Scientist: One glutamate sits in a helix beside a hydrophobic patch, reached by several antibody side chains at once. It belongs to our target, a TetR transcriptional regulator CgmR-like C-terminal domain-containing protein from Acidovorax sp. Leaf78.

Target: MWPIMSMAMLMARQHPQLPPLAAAPARATDAVFEDFLSDFRVHFDESLATEPAGAAQHIRAYVRALCGSVMADGGHQANHARAALQHPEYLAMWSEFIDELFAQDTVEPQVMLVCRYATGGLWYALLLGHAAPASDLQSLGEFLLALTVARE

Starting Fv, with heavy (HC) and light (LC) chains each numbered sequentially: VH: EVQLVESGGGLVQPGGSLRLSCAASGFSSRSFNIHWVRQAPGKGLEWVAYISVLAGVISYADSVKGRFTISADTSKNTAYLQMNSLRAEDTAVYYCARRIGLLDSPSFLRGYRVLAYWGQGTLVTVSS VL: DIQMTQSPSSLSASVGDRVTITCRASQSISGNLAWYQQKPGKAPKLLIYSTSYLQSGVPSRFSGSRSGTDFTLTISSLQPEDFATYYCQQHYSEPLTFGQGTKVEIK

Folding the sequences together gives this model.
């Protein structure tokens, strides 16, 4: 079903390049990483407060925070995240946090898989220096949220 | 609830080997992480080793590098500490511990090295 | 390595007393300090992390504070069950390092 156009070509066309990162010393990115975490925490907590208790509440809050706010801020906080997550220790810590977040919820395995990899794809594109257009973020967010409701 | 149970302690001669096990339950095997911390009789606490399977990270205290090997089998939800070339100063109660849940920490990743869950410990005695 | 210097090494106090234990880090650890309680023959139990955050189930008589690299554990009203040895631990970086402990004895 997918067109012959490669995923990399689609992402490059729809996701403008972020500016190059300066080389960062080890651990010198603590402040940048903490700024990213503070911003993410605000958006995640706001989204979680609006979610009714349920099997997918944490995944839904994450999708809303990621697609509606963190990735959509014109690249400022996204670039802070990209700079911090270039360091293997911070990337590993972030990855463990996301795994624990998804483990809080009990959705169907197929829904879990789609949400995990789709949101992971946004992070992967960010690390490659591609900013997601707002329309793609909105479309992806709405689709993932719909999947969690239909499969509770 | 997180539960950790150590086993494999005992009496061994200097230069000998021993393998400790830490059987874990109550958390996702995808985020398997375990520290080993030891306490010599009548002494304080000393960190020994750490493994995170997801991150692919293994680290050791300088005092045990080259002699101890930490590993995990996530299908059994168990961490291991292989201790070789044992010395009298390795005599201690060995605890396994797991970090605080990152969603439970107000600062998320500042809790990464906070040891919230501990096993009961297993005694290793190295004497001639 | 970040050294943690704990004082006093031991103290005696009566039930109801306010008890303070201090811990000094050899360098900045940006508030990344935990406190543990250990009773004889038992594993350590986490009380406080990140300077002042109480672990779930820990009584509110326990509190933590910081001034620069000096950290304080306070027990506002000592109870008989608080007889134990207390350890601080920096959770800023590896290697994880602990203070040498403070033994609290009840008169």
């Amino acid at each position: 079903m997918w067109p012959i156009m490669s995923m990399a070509m689609l992402m490059a066309r729809q996701h403008p390049q972020l500016p190059p990162l300066a080389a960062a010393p080890a651990r010198a990115t603590d402040a940048v990483f903490e700024d990213f975490l503070s911003d993410f925490r605000v958006h995640f907590d706001e989204s979680l407060a609006t979610e009714p208790a349920g099997a997918a509440q944490h995944i839904r809050a994450y999708v809303r925070a990621l697609c509606g706010s963190v990735m959509a801020d014109g690249g400022h906080q996204a670039n802070h995240a990209r700079a911090a997550l270039q360091h293997p220790e911070y990337l590993a810590m972030w990855s463990e946090f996301i795994d624990e977040l998804f483990a809080q919820d009990t959705v169907e395995p197929q829904v879990m898989l789609v949400c995990r990899y789709a949101t992971g794809g946004l992070w992967y594109a960010l690390l490659l220096g591609h900013a997601a257009p707002a329309s793609d973020l909105q479309s992806l967010g709405e689709f993932l949220l719909a999947l969690t409701v239909a499969r509770e | 609830e997180v539960q950790l149970v150590e086993s494999g302690g005992g009496l061994v001669q200097p230069g000998g080997s021993l393998r400790l096990s830490c059987a874990a339950s109550g958390f996702s095997s995808r985020s398997f992480n375990i520290h080993w911390v030891r306490q010599a009789p009548g002494k304080g606490l000393e960190w020994v080793a750490y493994i995170s399977v997801l991150a692919g990270v293994i680290s050791y205290a300088d005092s045990v590098k080259g002699r101890f090997t930490i590993s995990a089998d996530t299908s059994k939800n168990t961490a291991y500490l292989q201790m070789n070339s044992l010395r009298a100063e390795d005599t201690a109660v060995y605890y396994c511990a797991r970090r605080i849940g990152l969603l439970d920490s107000p600062s998320f990743l500042r809790g990464y090295r906070v040891l919230a869950y501990w096993g009961q410990g297993t005694l290793v005695t190295v004497s001639s | 390595d970040i050294q943690m210097t704990q004082s006093p090494s031991s103290l005696s106090a009566s039930v109801g007393d306010r008890v303070t234990i201090t811990c000094r880090a050899s360098q900045s650890i940006s508030g990344n300090l935990a406190w543990y309680q250990q009773k004889p023959g038992k594993a350590p139990k986490l009380l406080i992390y990140s300077t002042s955050y109480l672990q779930s189930g820990v009584p509110s008589r326990f509190s933590g504070s910081r001034s620069g690299t000096d950290f304080t554990l306070t027990i506002s009203s000592l109870q008989p069950e608080d007889f134990a040895t207390y350890y601080c631990q920096q959770h800023y970086s590896e290697p994880l390092t602990f203070g040498q402990g403070t033994k609290v004895e009840i008169k």

Colleague: That is target Glu96. Every structure and outcome here is computed rather than measured.

Scientist: What happens with HC Arg99Gly and Gly101Ser?

Colleague: A large predicted loss. HC Arg99 forms salt bridges with target Glu96 and Glu100, while HC Gly101 only grazes Glu100. The variant has no reliable pose. Losing the charge pairing is a plausible cause, though the swaps aren't separated.

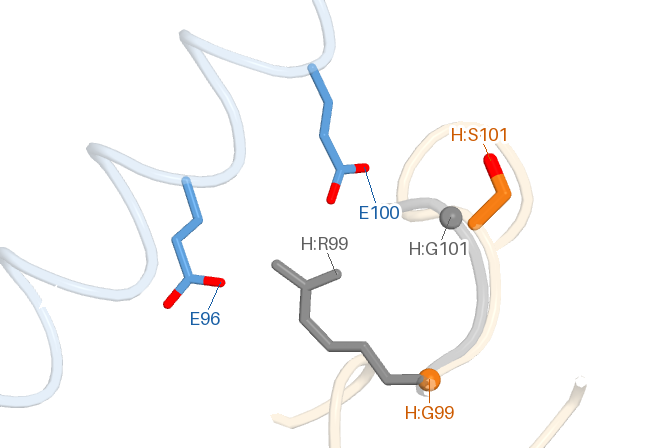
HC Arg99Gly and Gly101Ser laid onto the earlier pose by target Glu96 and Glu100, with old side chains gray, new ones orange and target residues blue. The close-ups each come from a single predicted structure, whose polar contacts are dashed; a bond that most other predictions lack is treated as absent in the text.

Scientist: And HC Val57Thr with Leu109Ile?

Colleague: They are predicted to be helpful, and become the baseline. HC position 57 has no steady contact either way. HC Ile109 keeps target Phe33 and Leu37 but trades Met93 for Glu34. Its branched shape may fit that helix better.

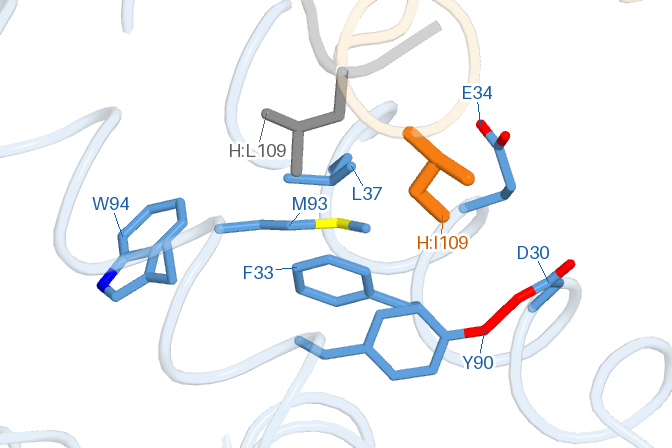
HC Leu109Ile near target Phe33, Glu34, Leu37 and Met93.

Scientist: What about HC Ser105Gly with Ile109Phe?

Colleague: A predicted loss. HC Gly105 gains a backbone hydrogen bond to target Arg41, but HC Phe109 leaves Phe33 and Glu34 for Met93, Trp94 and Phe97. The ring may crowd its neighbor, HC Phe108, whose packing changes too.

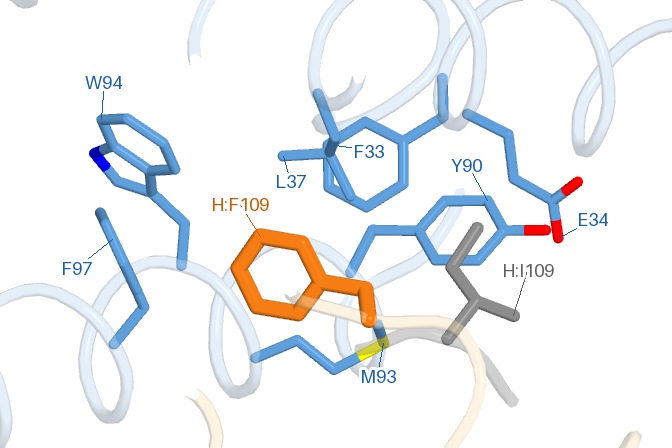
HC Ile109Phe among target Phe33, Leu37, Met93, Trp94 and Phe97.

Scientist: HC Leu54Phe and Arg99Tyr?

Colleague: That variant is predicted to be harmful. HC Tyr99 hydrogen-bonds to target Glu96, but a neutral ring cannot replace two salt bridges. The pose shifts, HC position 54 moves from target Ser95 and Glu96 to Asp99 and Ala103, and HC Arg30 loses its salt bridge to Asp99.

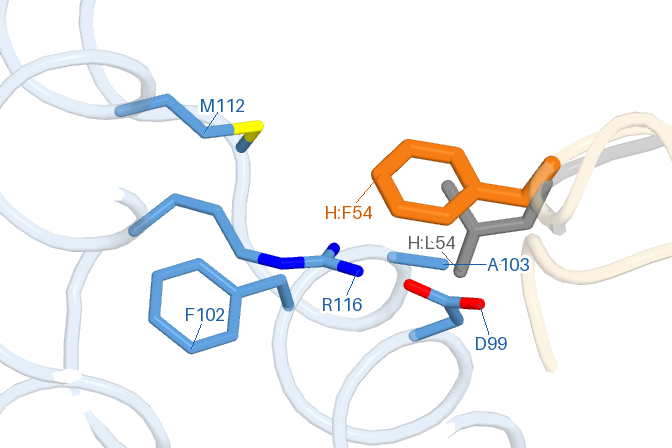
HC Leu54Phe near target Asp99 and Ala103, with the old binder laid onto the new pose.

Scientist: How do HC Ser28Asn and Phe108Ile fare?

Colleague: They give a predicted gain and are carried forward. HC position 28 exchanges a hydrogen bond to target Asp99 for a faint touch on Ala103. HC Ile108 keeps target Leu37, Met93 and Phe97, releasing Phe33 and Trp94, while HC Leu103 picks up target Leu101. Perhaps the smaller side chain lets the loop settle.

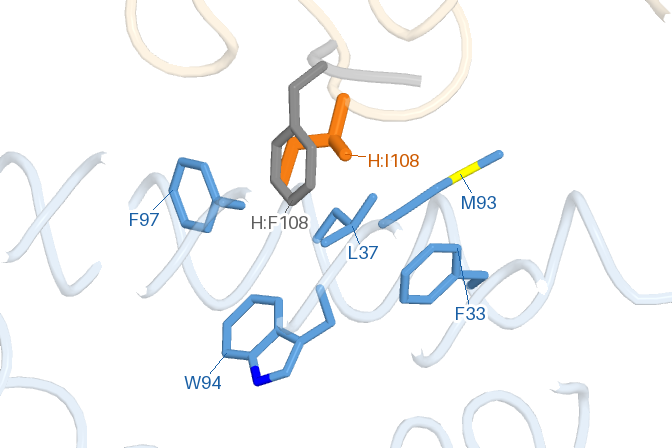
HC Phe108Ile beside target Phe33, Leu37, Met93, Trp94 and Phe97.

Scientist: Suppose we combine HC Asp104Arg and LC Glu94Trp.

Colleague: That is predicted to be harmless, with no advantage, so the baseline stays. Neither residue at HC position 104 holds a contact. LC Trp94 adds a hydrogen bond to target Glu89, which the glutamate didn't engage.

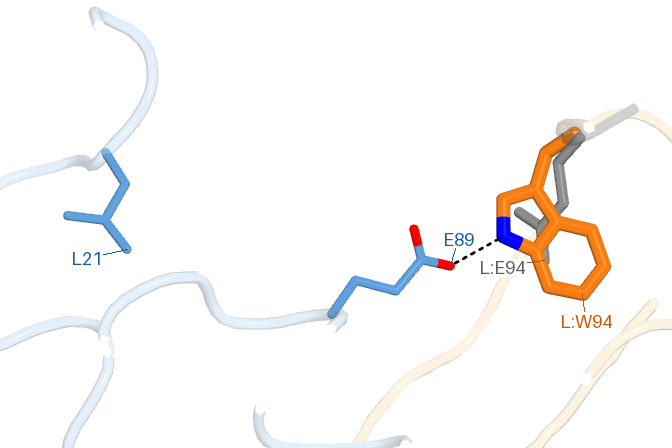
LC Glu94Trp with target Leu21 and Glu89.

Scientist: And HC Asp104Arg with LC His91Tyr?

Colleague: The predicted loss is large. Neither position steadily touches the target, before or after, yet the pose moves and HC Ser31 loses target Asp99. Direct contacts don't explain this. Since the arginine is tolerated in the previous variant, I suspect the tyrosine or the combination.

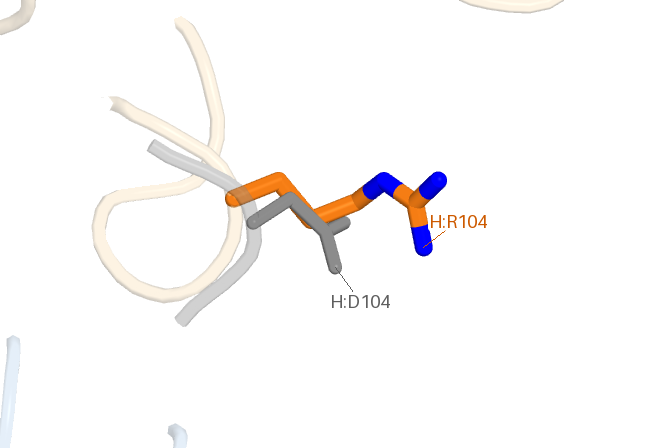
HC Asp104Arg, with no target residue close enough to draw.

Scientist: What do HC Ser52Asn and Ile108Leu do?

Colleague: They are predicted to be harmful. HC position 52 still hydrogen-bonds to target Glu96, and HC position 108 still meets Leu37, Met93 and Phe97. Elsewhere, HC Ser31 loosens its hold on target Asp99, but the cause is unclear.

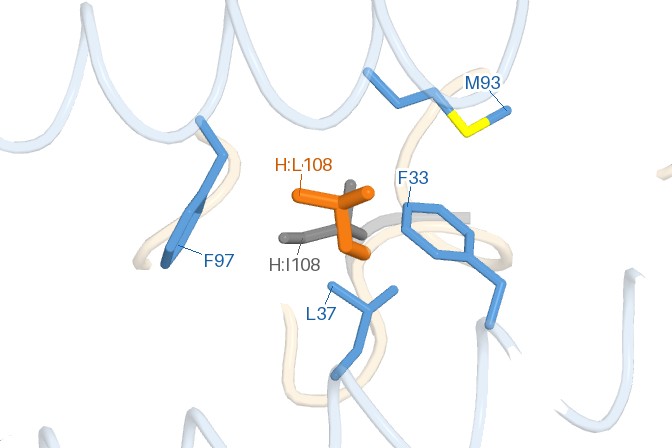
HC Ile108Leu near target Leu37, Met93 and Phe97.

Scientist: How about HC Ser105Val with LC Glu94Trp?

Colleague: A predicted gain, making this the baseline. HC Ser105 only brushes target Arg41, whereas Val105 makes a backbone hydrogen bond to it. LC Trp94 again bonds to target Glu89, and HC Ile109 reaches Asp30. Valine may steady the loop, although the glycine variant makes that Arg41 bond too, so the bond alone guarantees nothing.

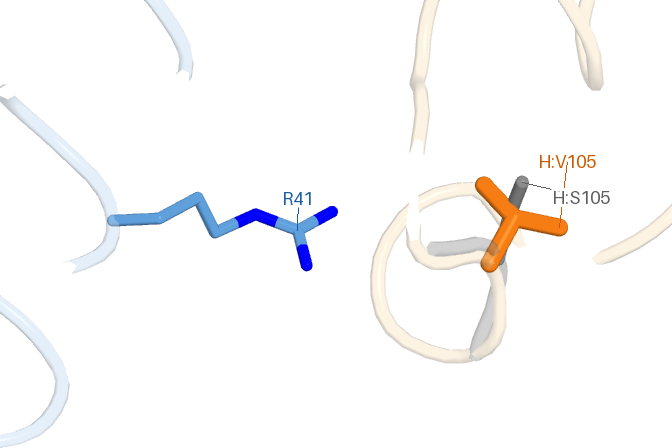
HC Ser105Val beside target Arg41.

Scientist: HC Asn33Ser and Gly101Asn?

Colleague: They are predicted to be harmless, and the baseline is kept. HC position 33 skims target Glu96 either way, and HC position 101 skims Glu100, adding Gln104 as asparagine. HC Arg98 gains a salt bridge to target Glu100 without evident benefit.

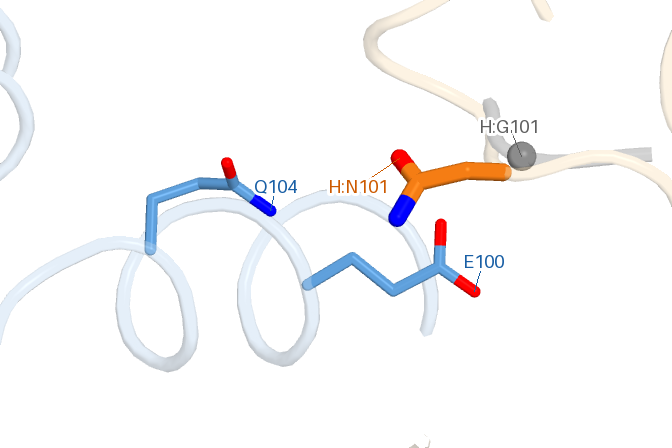
HC Gly101Asn near target Glu100 and Gln104.

Scientist: What follows from HC Ser31Lys with Tyr112Leu?

Colleague: A large predicted loss. HC Lys31 replaces serine's hydrogen bonds to target Asp99 with a salt bridge, but lies near the positive target Arg116. HC Leu112 keeps target Met93 yet lacks tyrosine's hydroxyl for Glu96. The pose shifts, and HC Ser52 and Leu54 also lose Glu96. Either swap could be responsible.

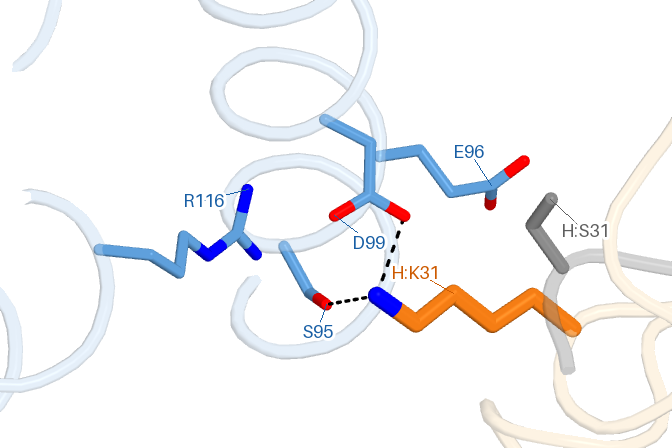
HC Ser31Lys by target Ser95, Glu96, Asp99 and Arg116, with the old binder laid onto the new pose.

Scientist: And HC Leu102Phe with Arg113His?

Colleague: Those are predicted to be very harmful. HC Phe102 retains leucine's backbone bonds to target Arg41 and Glu100 and its contacts with Glu96 and Phe97. HC His113, shorter and mostly neutral, drops the salt bridge to target Glu89, and LC Trp94 loses Glu89 too. That makes the histidine the likelier cause.

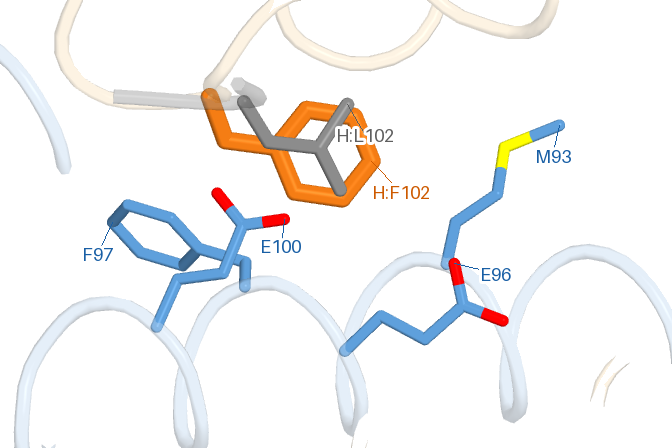
HC Leu102Phe among target Glu96, Phe97 and Glu100.

Scientist: What about HC Ile109Val and Arg113Val?

Colleague: Again the predicted loss is large. The pose shifts, and the shorter HC Val109 keeps target Phe33 and gains Met93, but gives up Asp30, Glu34 and Leu37. HC Val113 cannot pair with target Glu89, and the LC Trp94 bond disappears again, suggesting the arginine anchors that edge.

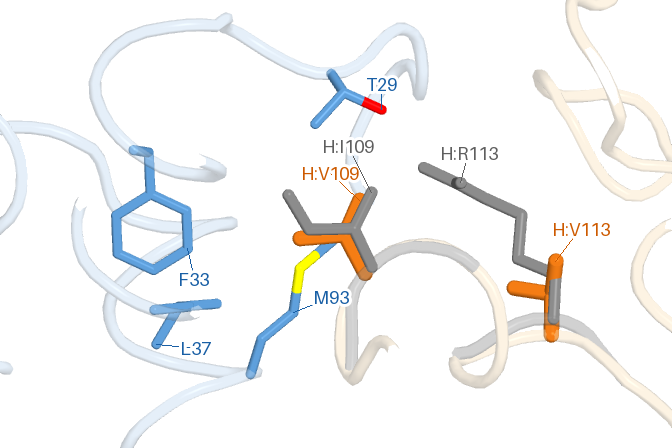
HC Ile109Val and Arg113Val with target Phe33, Leu37 and Met93, the old binder laid onto the new pose.

Scientist: HC Ser52Asn with Ile108Phe?

Colleague: They are predicted to be strongly harmful. HC Asn52 keeps the bond to target Glu96 and also rests against it. HC Phe108 adds target Met93 and Trp94 to Leu37 and Phe97, while LC Trp94 loses Glu89. Both losing variants at HC position 108 include Asn52, so the ring can't take sole blame.

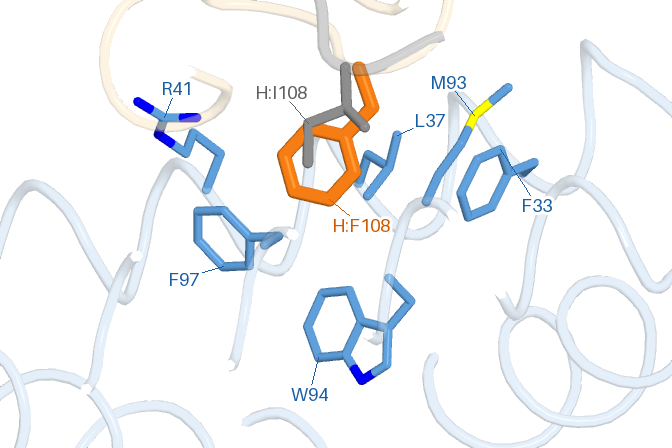
HC Ile108Phe near target Leu37, Met93, Trp94 and Phe97.

Scientist: Which design comes out best?

Colleague: The one carrying HC Ser28Asn, Val57Thr, Ser105Val, Phe108Ile and Leu109Ile, plus LC Glu94Trp. It is a large predicted gain over the start, with a confidently modelled interface.

Its sequence: VH: EVQLVESGGGLVQPGGSLRLSCAASGFNSRSFNIHWVRQAPGKGLEWVAYISVLAGTISYADSVKGRFTISADTSKNTAYLQMNSLRAEDTAVYYCARRIGLLDVPSIIRGYRVLAYWGQGTLVTVSS VL: DIQMTQSPSSLSASVGDRVTITCRASQSISGNLAWYQQKPGKAPKLLIYSTSYLQSGVPSRFSGSRSGTDFTLTISSLQPEDFATYYCQQHYSWPLTFGQGTKVEIK

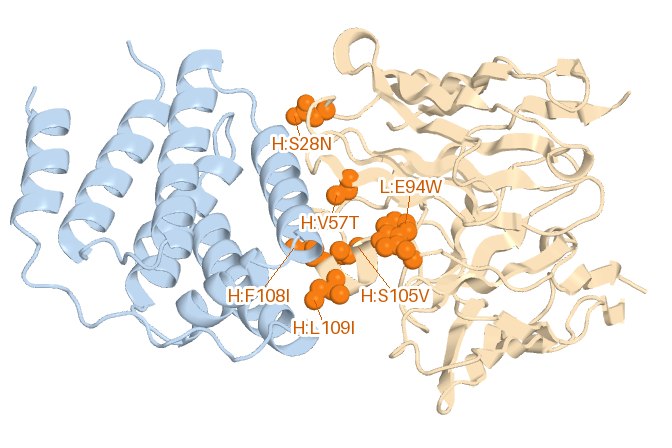
The final complex, with the target pale blue, the binder pale orange and side chains that differ from the start as orange spheres.

Scientist: So what does this target want?

Colleague: The predictions favor arginines facing its glutamates: HC Arg99 for target Glu96 and Glu100, and HC Arg113, alongside LC Trp94, for Glu89. They favor hydroxyls at HC Ser52 and Tyr112 for target Glu96, and at HC Ser31 for Asp99.

The hydrophobic patch of target Phe33, Leu37 and Phe97 appears to suit aliphatic side chains, namely HC Leu102, Leu103, Ile108 and Ile109, with the loop backbone bonding to target Arg41.

The swaps always come in pairs, so individual roles remain inferences. Still, the predictions argue against removing those two arginines, enlarging HC Ser31 or Ser52, or putting aromatic rings at HC positions 108 and 109 merely to add contacts.